Client: What is the target, and where is the site?

Consultant: It is a ThiF domain containing protein from Protostomia, possibly just one domain of it. The site combines a largely hydrophobic helical surface with an exposed strand. All structures and binding effects here are computed, with no experimental measurement behind them.

Client: The target sequence is: MSSPAPKSPEQSEKSKKYDRQLRLWGDHGQKVLENAKVCLINATALGTEILKSIVLPGIGSFTIVDGEKVTDEDIGTNFFIESDSIGMSRAQVTTQNLLELNPDVRGDYIDESVDHVMAHSQDFFDTFSVNFNATV

My starting design, an 84-residue minibinder, is: GVNADVNANPEVRKSTAELPLFIIELILFEYEEREELDELREEYEELREEFERIVESGGDSAEEFRELLQKAFRLLVRIAMILA

Predicted starting complex, target first:
């Protein structure tokens, strides 16, 4: 019925932040999420929207591998990319904007094509729970 | 068309396959009033049942978990497209 001990202030803040999902899947589901490392290959509009759905609940970490630069097409299709970003690294811009959504999440990026990364570090992708690419 | 390609660590595990199922469950709960998701809710339940069957089989079923992971991420993509 009642909890035997009060939570620390920081644990109480985390419980409030993730209250809905903790009610759905408990500590187990949250630990699976928090331990996961996800790689998004190519920061397309769809791919970054999927990644947002993982970042907001508190994924452990993500990495974006994308060697493309922001173009006019990206601005019109990707909510996470603004017009002042044209010509910048698409991986960098999307990573920075995604990290603003949840300070609990760790993220980084590699401004290189997936082919380049595979050619120079074949073990790199083995470090992730999931690598995914979604296109429209 | 919409395409999703998911590549998991060669040793796909139970927790890896379960990750997208948790995310789908949360999204479907957040948007429970959206009737256009009803067919996708049914698909989610089928995937959850498939996950449980793989777990109950007791074997190391890396290929079955990999196939489930692919299905779950494809479902997640379809949900995201409806909500966009």
């Amino acid at each position: 019925m009642s909890s035997p001990a009060p939570k620390s202030p920081e644990q109480s803040e985390k419980s409030k932040k993730y209250d809905r999902q903790l009610r759905l899947w408990g500590d187990h589901g949250q630990k699976v999420l928090e331990n996961a490392k996800v790689c998004l290959i190519n920061a397309t509009a769809l791919g970054t929207e999927i990644l947002k759905s993982i970042v907001l609940p508190g994924i452990g970490s993500f990495t974006i591998v994308d060697g493309e630069k922001v173009t006019d097409e990206d601005i019109g299709t990707n909510f996470f990319i603004e017009s002042d970003s044209i010509g910048m690294s698409r991986a960098q811009v999307t990573t920075q904007n995604l990290l603003e959504l949840n300070p609990d999440v760790r993220g980084d990026y590699i401004d290189e094509s997936v082919d380049h990364v595979m050619a120079h570090s074949q073990d790199f992708f083995d470090t992730f729970s999931v690598n995914f690419n979604a296109t429209v | 068309g919409v395409n999703a390609d998911v590549n998991a660590n060669p040793e796909v595990r139970k927790s890896t396959a379960e990750l997208p199922l948790f995310i789908i469950e949360l999204i479907l709960f957040e948007y429970e009033e959206r009737e256009e998701l009803d067919e996708l809710r049914e698909e989610y339940e089928e995937l959850r049942e498939e996950f449980e069957r793989i777990v109950e089989s007791g074997g190391d079923s890396a290929e079955e978990f990999r196939e489930l992971l692919q299905k779950a991420f494809r479902l997640l993509v379809r949900i995201a497209m409806i909500l966009a």

How do they meet?

Consultant: The binder's opening strand pairs with target N131, N133 and T135. Its first helix lays L19, F22, I23 and L26 across the target's helical surface, while E30 forms a salt bridge with target R20. Its third helix reaches target L46, I50 and V130.

Client: What do V2I and N9T do together?

Consultant: Predicted binding is much weaker. Binder V2 only grazes the target, while N9 hydrogen-bonds to the backbone of target D126. The variant cannot be placed reliably, so neither substitution can be singled out.

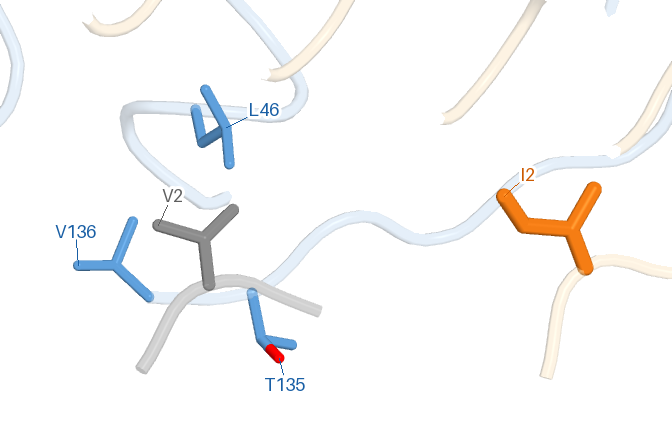
V2I, overlaid on the earlier pose near target L46, T135 and V136, with the old side chain gray, the new one orange and target residues blue. Each close-up shows one of several predicted models, with close polar atoms joined by dashes; the text follows the consensus of the predictions, so the two can differ.

Client: And V2I with L19W?

Consultant: This design comes out far behind in the prediction, again without a dependable pose. Binder L19 nestles against target L33, A36 and I59, where tryptophan may be too bulky, though V2I could also be responsible.

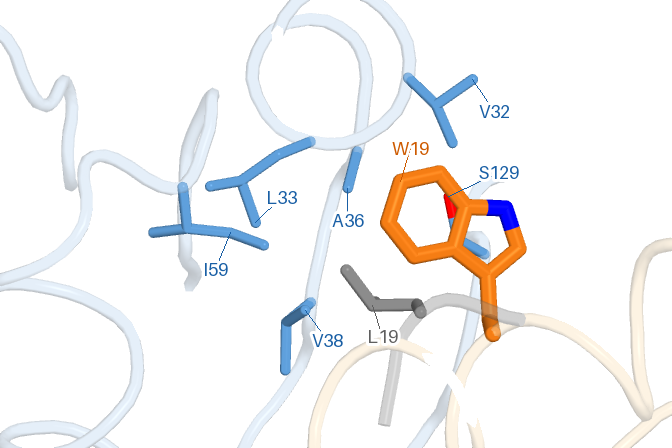
L19W among target V32, L33, A36 and I59.

Client: What about N3R?

Consultant: The modelled interaction gets weaker. The backbone at binder position 3 pairs with target N133 instead of T135, and D5 moves from target N133 to N131. The strand slips two residues, though that need not explain the loss.

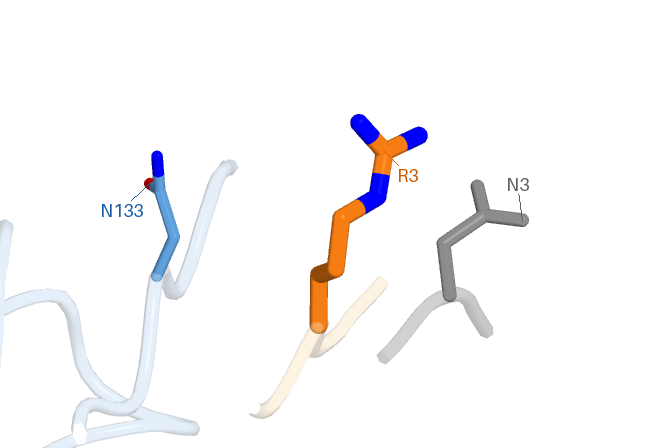
N3R near target N133, with the old binder overlaid on the new pose.

Client: How do L19S and F22Y fare?

Consultant: They are predicted to destabilize the complex greatly, and the pose becomes uncertain. Binder F22 originally covers target W25, G29 and V32. Tyrosine retains that ring, whereas serine gives up L19's hydrophobic bulk, making L19S the likelier cause.

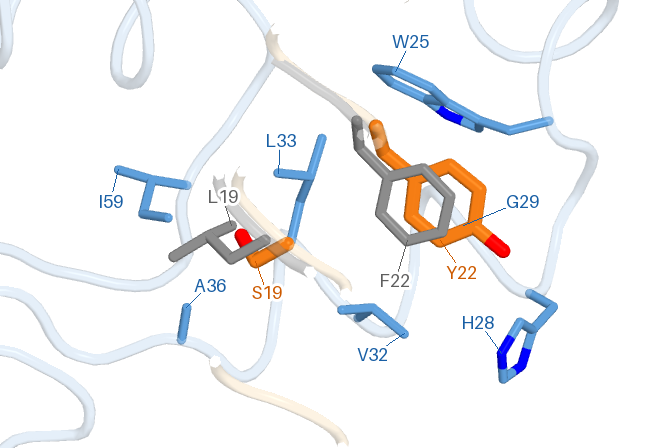
F22Y and L19S beside target W25, V32, L33 and I59.

Client: Suppose F22Y comes with G1S?

Consultant: Predicted binding is stronger, and this becomes the working design. Binder Y22 covers the same target residues as phenylalanine, and S1, like glycine, only brushes target T135 and V136. The contacts don't explain the gain or apportion it, but tyrosine's acceptance adds to the suspicion of L19S.

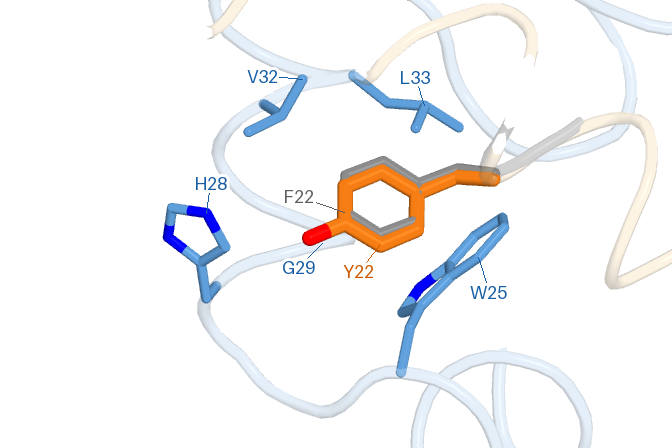
F22Y beside target W25, G29 and V32.

Client: What does E25A do to that design?

Consultant: It comes out behind in the prediction. Binder E25 rests against target L24, which alanine scarcely reaches, and binder F29 loses hold of L24 too. Glutamate's carbon stem probably helps cover that leucine.

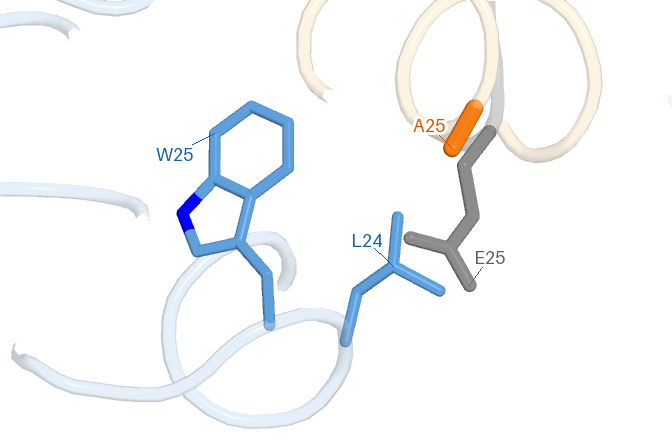
E25A near target L24 and W25.

Client: And I27Q?

Consultant: The modelled interaction gets much stronger, so Q27 joins the working design. Both side chains merely skim target S53. A polar residue may suit this marginal position better, but the contacts don't account for so large a gain.

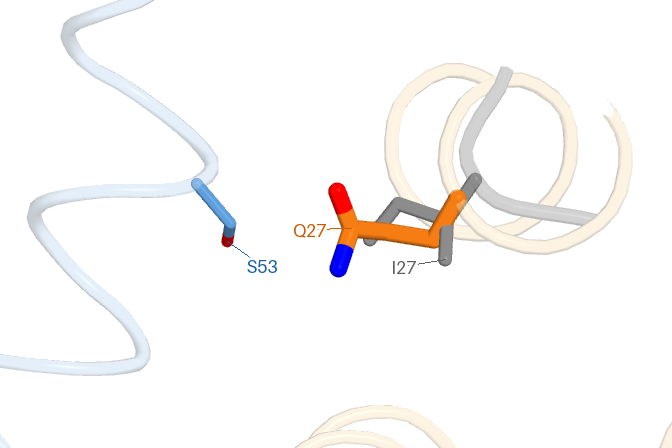
I27Q near target S53.

Client: What happens with D5S?

Consultant: Predicted binding is essentially unchanged, and D5 stays. Position 5 switches its backbone pairing from target N133 to N131, while binder S1 picks up target T135. The strand apparently has more than one workable alignment.

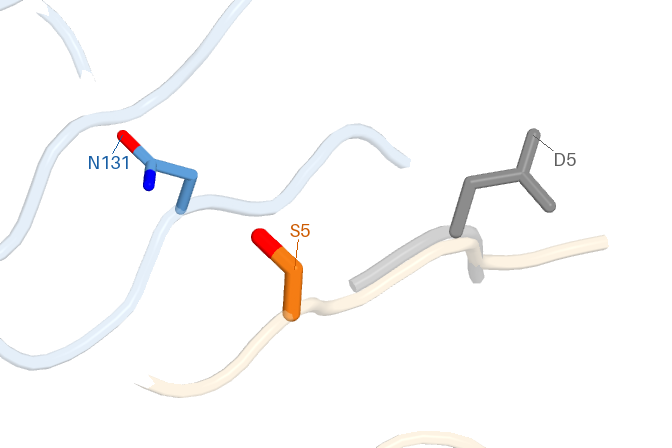
D5S near target N131, with the old binder overlaid on the new pose.

Client: How about L26H with L76I?

Consultant: The pair falls far behind the working design in the prediction. Histidine keeps L26's contacts with target Q21, W25 and P57 and adds a hydrogen bond to Q21, but loses L24. Binder I76 hardly reaches target I50, which leucine leans against, and the strand pairing shifts. Poorer hydrophobic fit at either position could be the reason.

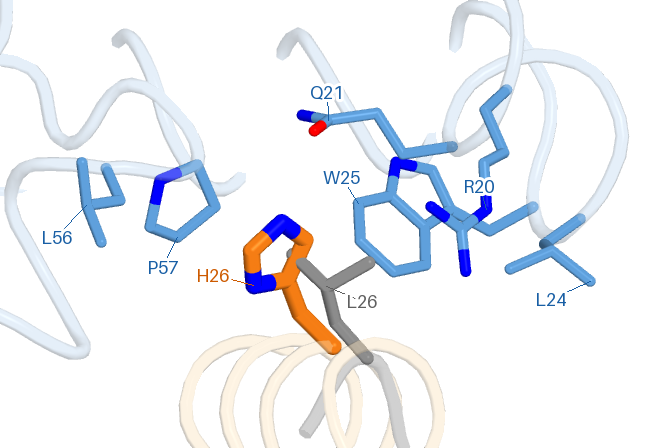
L26H among target Q21, L24, W25 and P57.

Client: T16H and F73L?

Consultant: Predicted binding is far weaker. Binder H16 turns a faint contact with target S129 into packing and a hydrogen bond, and L73 keeps phenylalanine's partners, target V130 and F132. However, three backbone pairings along the strand are lost, and neither substitution is isolated.

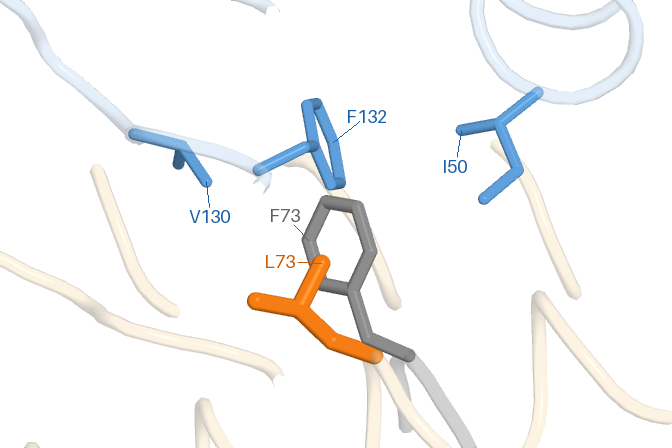
F73L beside target I50, V130 and F132.

Client: What about D5E with L26R?

Consultant: The modelled interaction weakens sharply. Binder R26 retains target W25 and P57 but lets go of Q21 and L24, while position 5 shifts from target N133 to N131. Arginine plausibly suits a hydrophobic patch near target R20 poorly, though D5E may contribute.

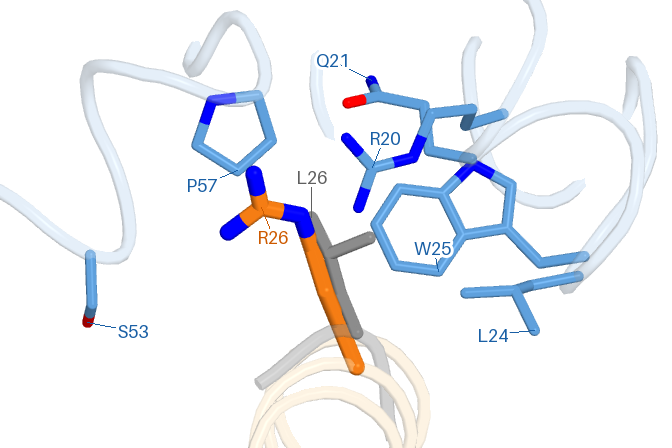
L26R among target R20, Q21, L24, W25 and P57.

Client: And F73I with V77N?

Consultant: These are predicted to destabilize the complex severely. Binder I73 keeps target F132 but loses V130, and N77 largely withdraws from valine's partners, target L46 and I50. The strand pairing changes too. Both designs lacking F73 lose heavily, hinting that its ring matters.

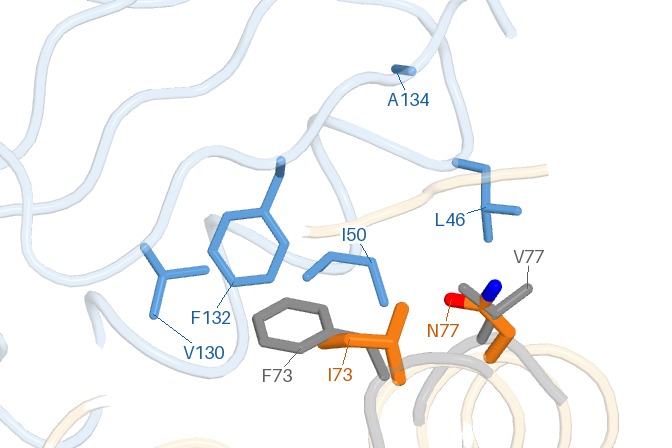
F73I and V77N near target L46, I50, V130 and F132.

Client: What do L69P and V77S give?

Consultant: They come out ahead in the prediction, and both enter the working design. Binder P69 gives up leucine's contact with target V130, and S77 only grazes target L46 and I50. Meanwhile the strand realigns, with binder S1 hydrogen-bonding to target T135 and V2 settling against A134. The gain may come from this repositioning, but similar shifts accompany losses, so the explanation is tentative.

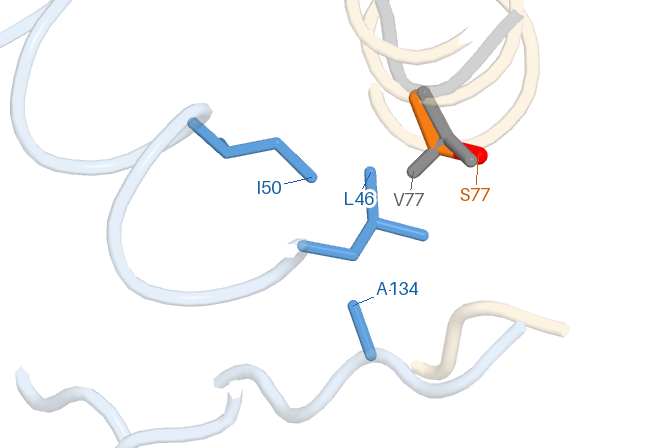
V77S near target L46, I50 and A134.

Client: How about I23V and F29A?

Consultant: Predicted binding holds about level, so neither is kept. Binder V23 retains target S53 and I54 but loses L33, and A29 nearly leaves target L24. Binder S77 gains contact with target I50, perhaps compensating.

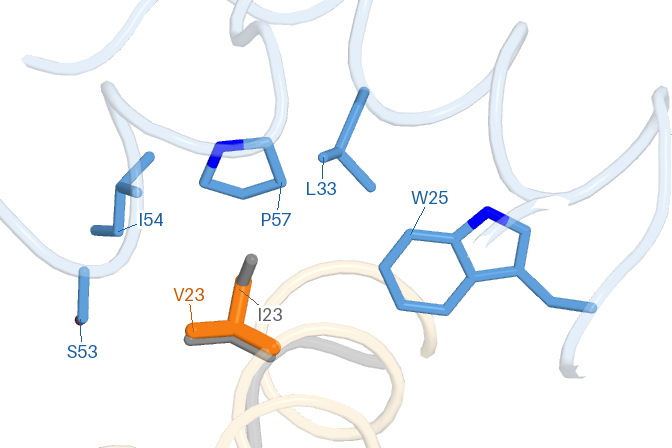
I23V among target L33, S53 and I54.

Client: What does V2S do?

Consultant: The modelled interaction gets much weaker. Binder V2 sits against target A134, whereas serine finds no lasting partner. Binder S1 and N3 also lose their hydrogen bonds to target T135 and N133, suggesting that valine anchors this end of the strand.

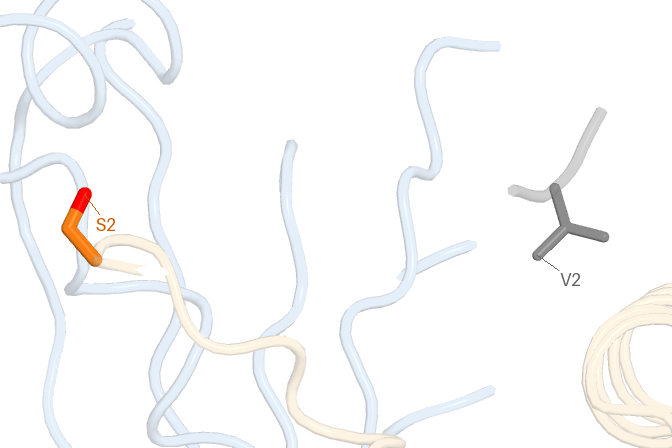
V2S, with the old binder overlaid on the new pose and no target residue close enough to draw.

Client: And T16V with F29A?

Consultant: Predicted binding is weaker. Binder V16 sits more closely against target S129 than threonine does, but A29 loses most of its contact with target L24, and binder F73 parts from target I50 and I54. F29A is tolerated alongside I23V, which points toward T16V without proving it.

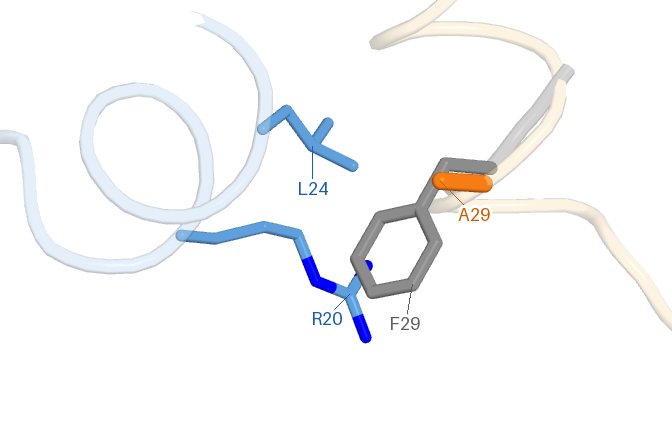
F29A near target R20 and L24.

Client: What about E25A in the current working design?

Consultant: It again comes out behind in the prediction. Alanine gives up most of the contact with target L24, and binder F73 loses target I50 and I54. The same result in two backgrounds supports a longer side chain here.

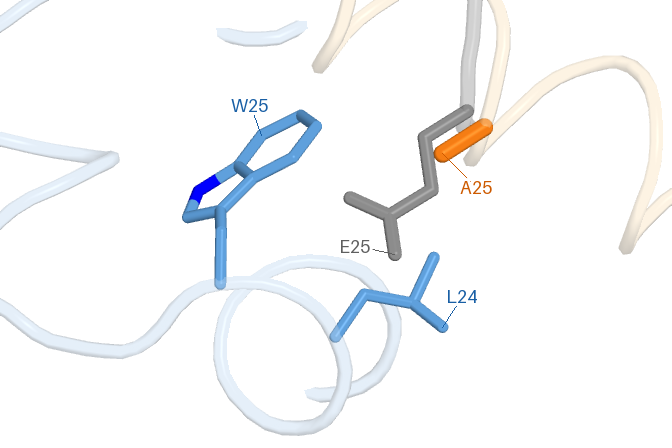
E25A beside target L24 and W25.

Client: Which design is best overall?

Consultant: The one carrying G1S, F22Y, I27Q, L69P and V77S, with a confidently modelled interface and much stronger predicted binding than the start.

Its sequence is: SVNADVNANPEVRKSTAELPLYIIELQLFEYEEREELDELREEYEELREEFERIVESGGDSAEEFRELPQKAFRLLSRIAMILA

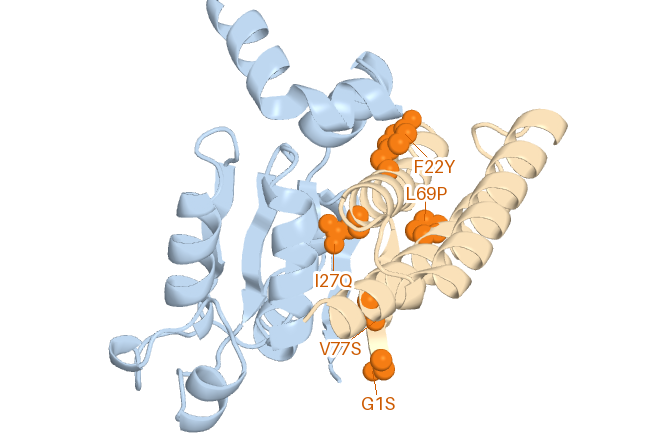
The final complex, with the target pale blue, the binder pale orange and side chains that differ from the start as orange spheres.

Client: So what does this target want from a binder?

Consultant: The predictions favor a strand paired with target N131, N133 and T135, anchored by binder V2 against A134. Along the first helix, they favor leucines at 19 and 26, an aromatic ring at 22 and an aliphatic residue at 23, covering target W25, L33, I54 and P57. Binder E25 covers target L24, E30 retains its salt bridge to R20, and glutamine beats isoleucine at 27. On the third helix, the best design keeps F73 and L76 against target I50, while accepting P69 and S77 together.

The clearest substitutions to avoid are V2S, N3R and E25A. The predictions also discourage serine or tryptophan at 19, histidine or arginine at 26, and aliphatic replacements for F73, although that evidence comes only from paired substitutions.